# A nanobody against a tryptophan-bearing face of a bacterial acyltransferase

A tryptophan sits in a loop of this bacterial acyltransferase, offering a binder a broad aromatic surface. The site around it combines small residues, aliphatic side chains and some charge. The binder is a nanobody, and each step tests replacements against the parent sequence, meaning the best design so far. Nothing here is measured: both the structures and the binding changes come from a model's predictions of each variant's interface.

Target sequence: MILTGYHEYDGIYGEDRLKSTPSAPVVIKDGVWIASRAVILPGITIGKNSVVGAGSVVTNDVPDNTLVAGNPAKQLRKI

Starting nanobody: QVQLVESGGGLVQSGDSLRLSCTASGRITDNYMLGWYRQAPGKRRELVADILNPGKINYADSVKGRFTISRDNTKDTVYLQMNSLKPEDTAVYYCNALDLERVEEYWGKGTQVTVSS

Modelled complex:
């Protein structure tokens, strides 16, 4: 699951609340492998050749050639 | 829990080939990163090769072109074909499996490879 947008609720009840929809792109570089049920939060970049383990929740950018896994995902080894 | 058992080590002469095998006691799926490490006397354990899938294979620079890692999930086994062996390849070779879902790492007991000149 890759999340690129948020709905912002500004507490103003009325006509303008739908105009505040921030988003942050997810960037997945070449050679990345993402296992099943991984969740990538908005604004995250996953560097080249990196691997995201199954069921991980990626909350920070992943450097190149890095294996991450877990919730929250942590760097386990350089690859 | 996964137990790893290496085989195929031994004493050979420079230029010879060996094939190491490592068989897991449990099911090895596509979510496992499998690898071979080695440790020579007085040195730190170092990566030799690892494999996730055919497009995700890494080799140490010292073994590129001479060694080939492969895996067969139907046999729960990872292999290391070692060609053109050199005395500096002498080490204990360890099998490694990393379960990418459970974040659990398993090591074999190792198999000795000795390359004489």
């Amino acid at each position: 699951m890759i999340l690129t947008g948020y709905h912002e609720y500004d507490g103003i009840y009325g006509e303008d609340r739908l105009k505040s929809t921030p988003s942050a792109p997810v960037v997945i570089k070449d050679g990345v492998w993402i296992a099943s049920r991984a969740v990538i939060l908005p604004g995250i970049t996953i560097g080249k050749n990196s691997v995201v383990g199954a069921g991980s929740v990626v909350t920070n950018d992943v450097p190149d050639n890095t294996l991450v896994a877990g919730n929250p995902a942590k760097q386990l080894r350089k690859i | 829990q996964v137990q790893l058992v290496e085989s195929g080590g031994g004493l050979v002469q420079s230029g010879d080939s060996l094939r190491l095998s490592c068989t897991a006691s449990g099911r090895i799926t596509d979510n496992y990163m499998l690898g071979w490490y080695r440790q020579a006397p007085g040195k730190r354990r170092e990566l030799v090769a690892d494999i996730l899938n055919p497009g995700k294979i890494n080799y140490a620079d010292s073994v590129k072109g001479r060694f080939t890692i492969s895996r067969d999930n139907t046999k729960d086994t990872v292999y290391l074909q070692m060609n053109s062996l050199k005395p500096e390849d002498t080490a204990v070779y360890y099998c490694n499996a990393l379960d990418l879902e459970r974040v659990e790492e398993y090591w074999g007991k190792g198999t000795q490879v000795t390359v004489s000149s």

Numbering runs sequentially along each chain, with no antibody scheme. At the start, the nanobody's CDR2 loop lies against the target's W33 and V51. Its CDR3 loop covers target L67, A69 and L76, and forms salt bridges with R37 and R77. Replacements are always in the binder.

## The tryptophan and the neighboring strands

We begin with N31->V in CDR1 and L52->V in CDR2. Binder N31 rests on target A54, and L52 on target W33 and V51. Provided both valines are present, the binder's predicted hold will loosen. The model finds no convincing pose. A shorter side chain at 52 may fall short of the tryptophan, but either replacement could be responsible.

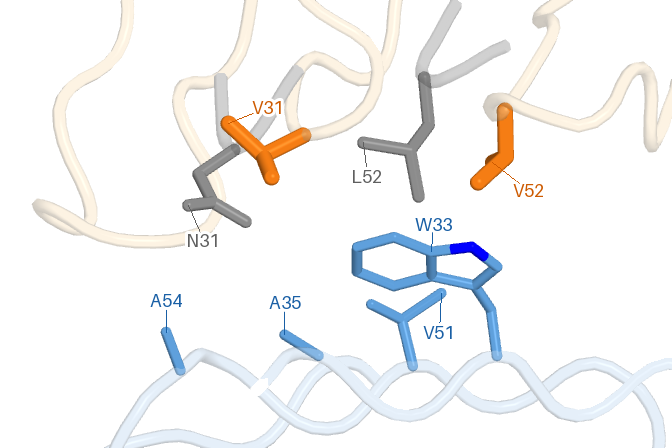
L52->V and N31->V near target W33, V51 and A54, with old side chains in gray, new ones in orange and target residues in blue. Only one of the repeated predictions is pictured each time, with dashes for its possible hydrogen bonds; some don't hold up in repeat predictions, and the text doesn't count them.

The next step pairs N53->G with L100->F. Binder N53 only grazes target W33, while L100 leans on target L67. The predicted outcome is no real change in binding, so the parent sequence stays. The phenylalanine reaches W33 and G53 of the target as well as L67, and binder P54 meets W33. However, the glycine makes no lasting contact, L52 leaves W33, and binder K56 loses its hydrogen bond to target G31. Gains and losses may cancel.

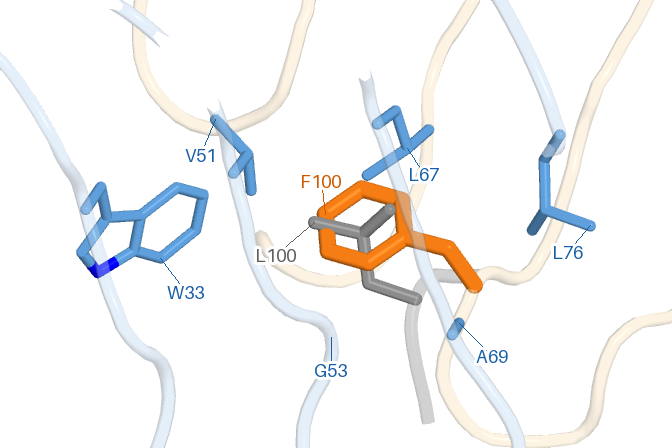
L100->F among target W33, V51, G53 and L67.

L52->M comes with E105->L, altering both the leucine on target W33 and V51 and the glutamate paired with target R77. Basically, the pair pushes predicted binding sharply downward. No reliable pose emerges. Leucine cannot form a salt bridge, a plausible cost, though methionine may contribute too.

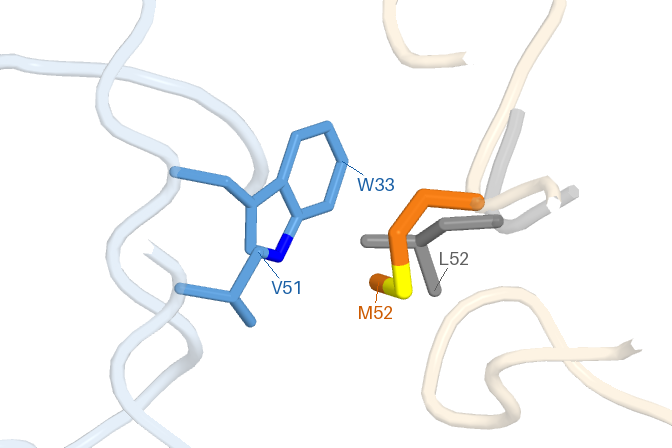
L52->M beside target W33 and V51.

K56->S replaces a lysine that hydrogen-bonds to the backbone of target G31 and N49 and lies against N49 and V51. The variant looks like a worse binder than the parent sequence in the prediction. Its placement is uncertain, and serine is probably too short to bridge those target loops.

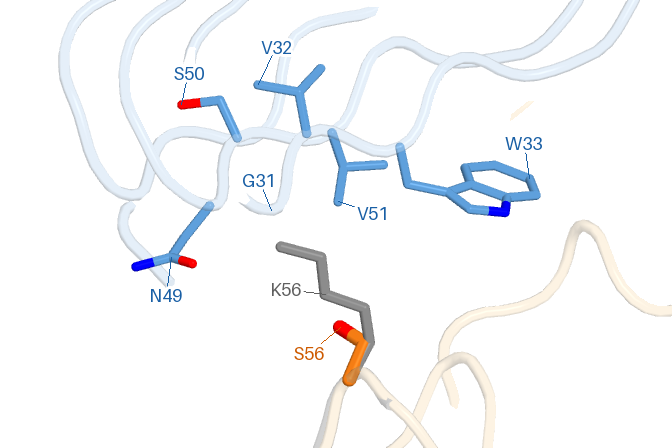
K56->S, laid onto the earlier pose, near target G31, N49 and V51.

L52->A and L98->S shrink the leucine on target W33 and V51 and the one on target L67 and R77. These two on the binder: predicted binding far down. The model cannot settle on a complex. Stripping nonpolar surface from two places is a likely cause, with each share unknown.

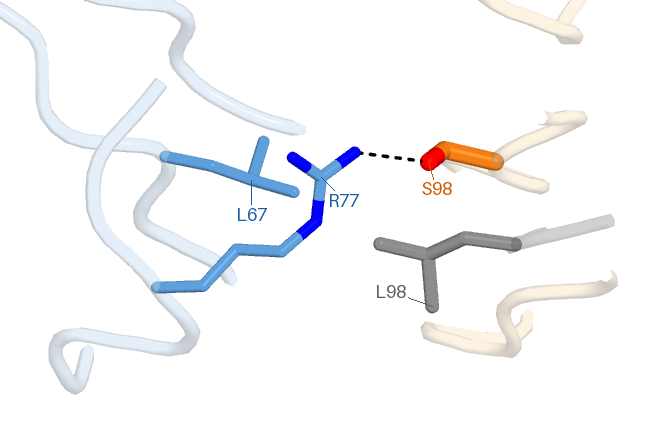
L98->S beside target L67 and R77.

L52->N changes only the leucine on target W33 and V51. Provided this asparagine is present, the modelled hold will loosen greatly. Again there is no trustworthy pose. Asparagine puts a polar amide close to the backbone, where a stretch of hydrocarbon probably suits the tryptophan better.

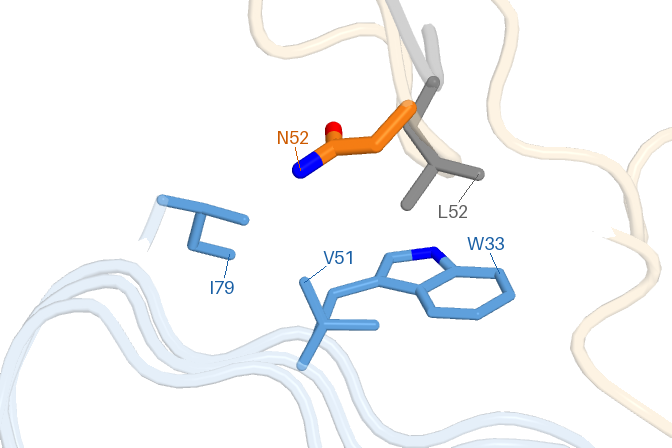
L52->N, laid onto the earlier pose, near target W33, V51 and I79.

V103->W enlarges the CDR3 valine that nestles against target A69 and L76. The computed outcome is a large loss of binding. No dependable arrangement turns up, perhaps because this spot has too little room for an indole ring.

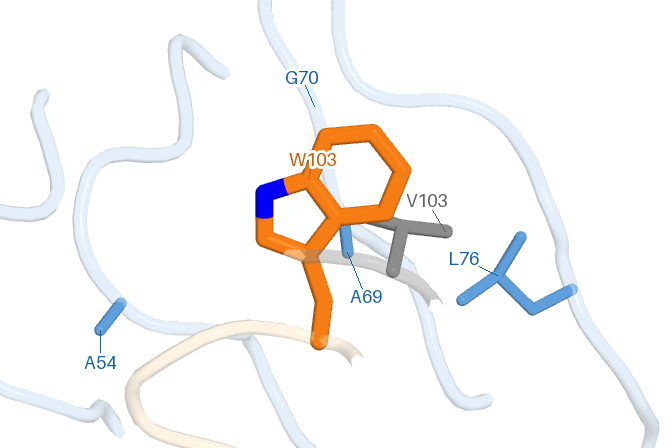
V103->W near target A54, A69 and L76.

K56->Q removes the lysine bonded to the backbone of target G31 and N49, while N58->L replaces an asparagine that just brushes target I79. Basically, they push expected binding steeply downward. The pose is unresolved. Glutamine lacks lysine's charge and some of its reach, which may matter, but the leucine's effect cannot be separated. The starting design is still the parent sequence.

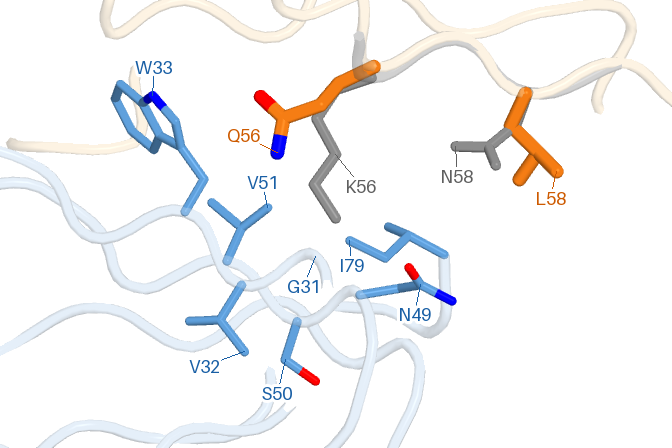
K56->Q and N58->L, laid onto the earlier pose, near target G31, N49, V51 and I79.

## Around L67 and the target's C-terminal end

L100->T puts a smaller, more polar residue in place of the leucine on target L67. The variant looks like a better binder in the model and becomes the parent sequence. Threonine keeps the L67 contact, while binder M33 and N58 now settle against target I79. A compact side chain may let the rest of the nanobody seat more closely.

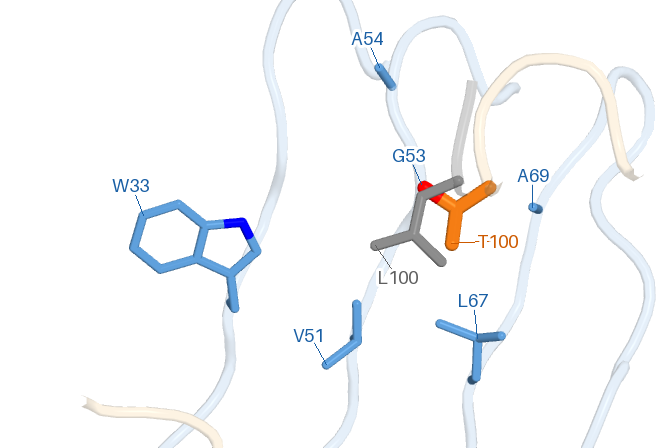
L100->T among target W33, G53, A54 and L67.

E105->D shortens the acid paired with target R77 by one carbon. Aspartate on the binder: predicted binding far down, so glutamate stays. The salt bridge survives, and the contacts do not explain the drop.

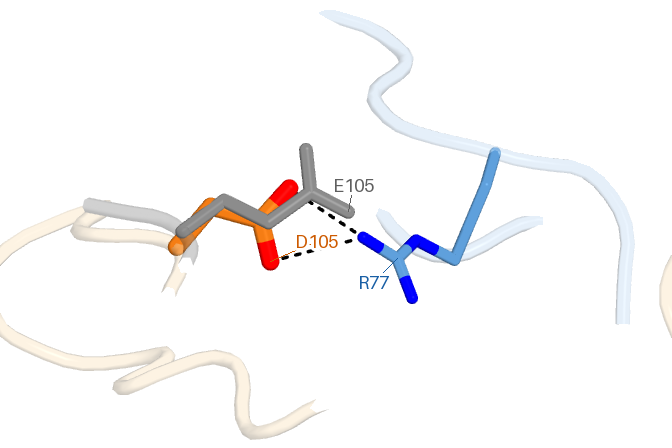
E105->D beside target R77.

N58->I makes the residue resting on target I79 hydrophobic. Provided isoleucine is present, the predicted hold will loosen. It still touches I79, and new contacts appear, including a salt bridge from binder D50 to target R77. But binder M33 leaves I79, L98 leaves R77, and T100 leaves L67. The branched side chain may disturb how its neighbors sit.

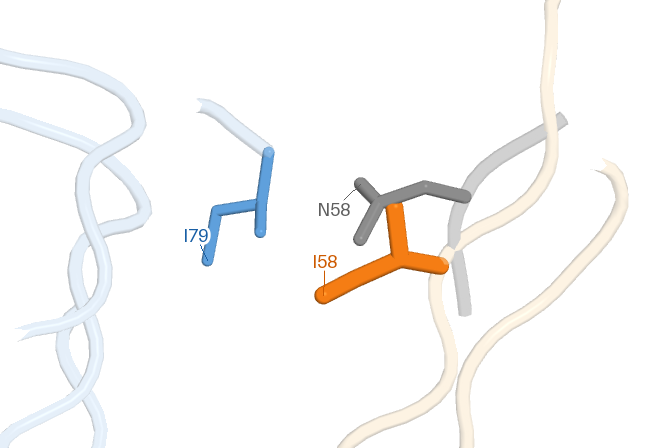
N58->I beside target I79.

N58->Q lengthens that same asparagine on target I79 while keeping its amide. The modelled outcome is a gain in binding, and glutamine joins T100 in the parent sequence. It also lies against I79, so the contacts offer no clear explanation. A longer, flexible polar side chain may simply fit this edge more comfortably.

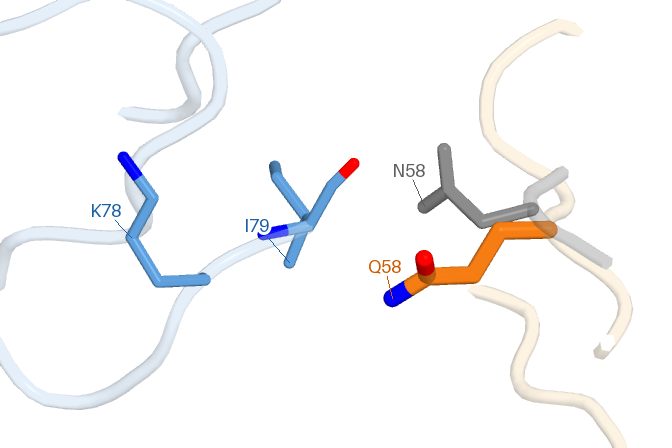
N58->Q near target K78 and I79.

## The glycine loop, the A69 patch and R77

K56->R and V103->L enlarge two residues: the lysine on target V51 and the backbone of G31 and N49, and the valine on target A69 and L76. Basically, this pushes predicted binding a long way downward. The pose shifts. Arginine keeps the backbone bonds but leaves V51, and leucine trades L76 for target G53. Binder L52 also leaves V51, and Q58 moves from I79 to N49. Extra bulk at either position could be displacing the nanobody.

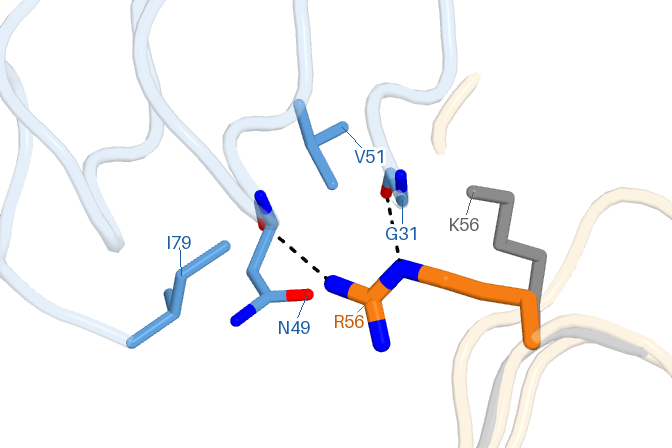
K56->R near target G31, N49 and V51, with the old binder laid onto the new pose.

V103->D puts a charge where valine meets target A69 and L76. The variant looks like a much worse binder than the parent sequence, by prediction. Aspartate retains L76 but loses A69. Elsewhere, binder N53 gains target W33, but M33 leaves L67, Q58 leaves I79, and N96 loses its hydrogen bond to R77. A carboxylate is probably costly against this nonpolar patch.

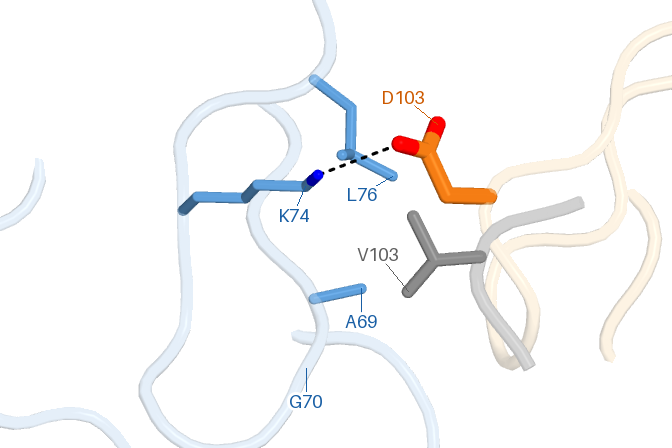
V103->D near target A69 and L76.

N96->K replaces the CDR3 asparagine that hydrogen-bonds to target R77. Lysine on the binder: computed binding far down. Its positive charge lands close to the arginine's, and although binder D50 picks up a salt bridge to R77, both E105 and L98 lose their contacts with it. Repulsion is the likely culprit.

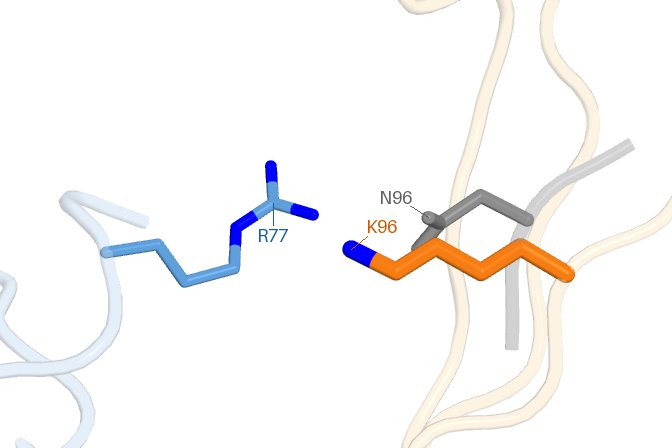
N96->K beside target R77.

## Across the face from W33 to R77

L52->K arrives with E105->D, changing the leucine on target W33 and V51 and the glutamate paired with target R77. Provided both are present, the predicted hold will tighten, and both enter the parent sequence.

The pose shifts. K52 lies along W33 and hydrogen-bonds to the backbone of target N49, while K56 gives up its backbone bonds. D105 keeps the salt bridge. Binder M33 moves from target L67 onto W33 and V51, and the framework's Y37 meets target I79. Lysine plausibly suits this spot because its hydrocarbon stem covers the ring while its tip reaches a polar partner. Aspartate alone fared badly in an earlier parent sequence and lysine is untested alone, so the credit belongs to the pair.

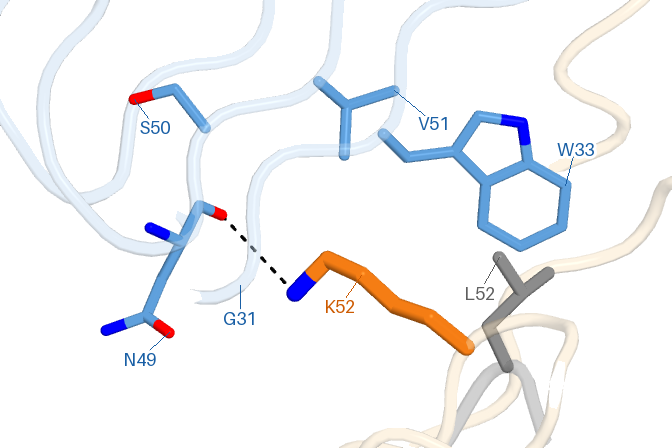
L52->K near target W33, N49 and V51, with the old binder laid onto the new pose.

T100->L restores the original leucine. In the current pose, threonine touches target W33, and its backbone hydrogen-bonds to that of target A54. The expected outcome is a large loss of binding. Leucine keeps both contacts and adds target A35 and V51. Yet binder K52 loses its bond to N49, K56 leaves G31, and E101 gives up the backbone of S36 while gaining a salt bridge to R37. The added packing seems to come at the expense of the surrounding fit.

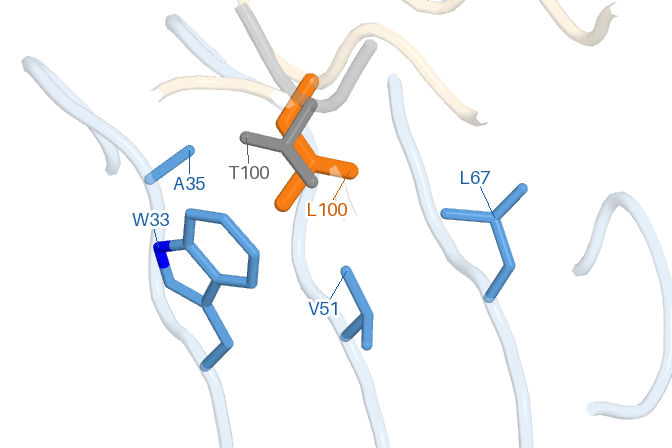
T100->L among target W33, A35, V51 and L67.

D105->T neutralizes the acid paired with target R77. Basically, it pushes predicted binding strongly downward, so aspartate stays. Threonine still touches and hydrogen-bonds to R77, but binder Y37 loses both R77 and I79, and M33 also leaves I79. A neutral hydrogen bond apparently cannot steady this corner as the charge pair does.

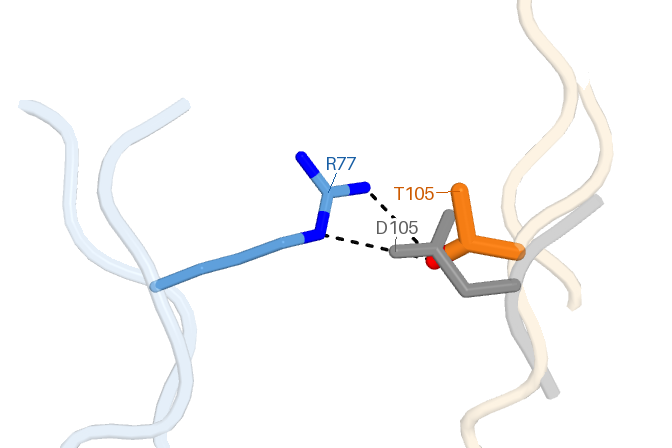
D105->T beside target R77.

## What this target wants

The best design carries L52->K, N58->Q, L100->T and E105->D. It is predicted to bind far better than the start, with a confidently modelled interface.

Final nanobody: QVQLVESGGGLVQSGDSLRLSCTASGRITDNYMLGWYRQAPGKRRELVADIKNPGKIQYADSVKGRFTISRDNTKDTVYLQMNSLKPEDTAVYYCNALDTERVEDYWGKGTQVTVSS

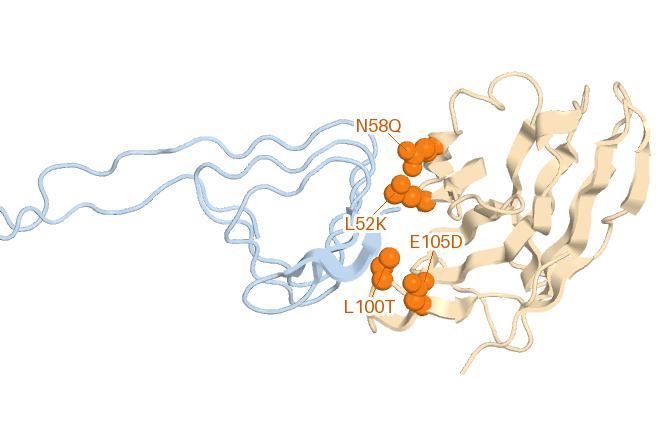
The whole final complex, with the target in pale blue, the binder in pale orange and side chains that differ from the start as orange spheres.

Around target W33, the predictions favor packing from binder M33, K52, N53 and a compact T100. Position 52 seems to want a hydrocarbon stem, with lysine favored in combination with D105. Asparagine there fares badly, and leucine at 100 falls behind threonine in both comparisons.

At target R77, the predictions favor an acid at binder 105, supported by hydrogen bonds from Y37 and N96 and packing from W107. The preferred length of the acid depends on the surrounding sequence. Avoid neutralizing it or placing a positive charge at 96.

Along the polar edge, the model favors lysine at binder 56, which ends up paired with target D30, and glutamine at 58, which ends up hydrogen-bonded to target N49 and N65. Near target A69, it favors a small nonpolar valine at 103 over bulk or charge, with binder L98 covering L67 nearby. Above all, avoid adding hydrophobic bulk just to make more contact: here the predictions reward side chains that let their neighbors fit too.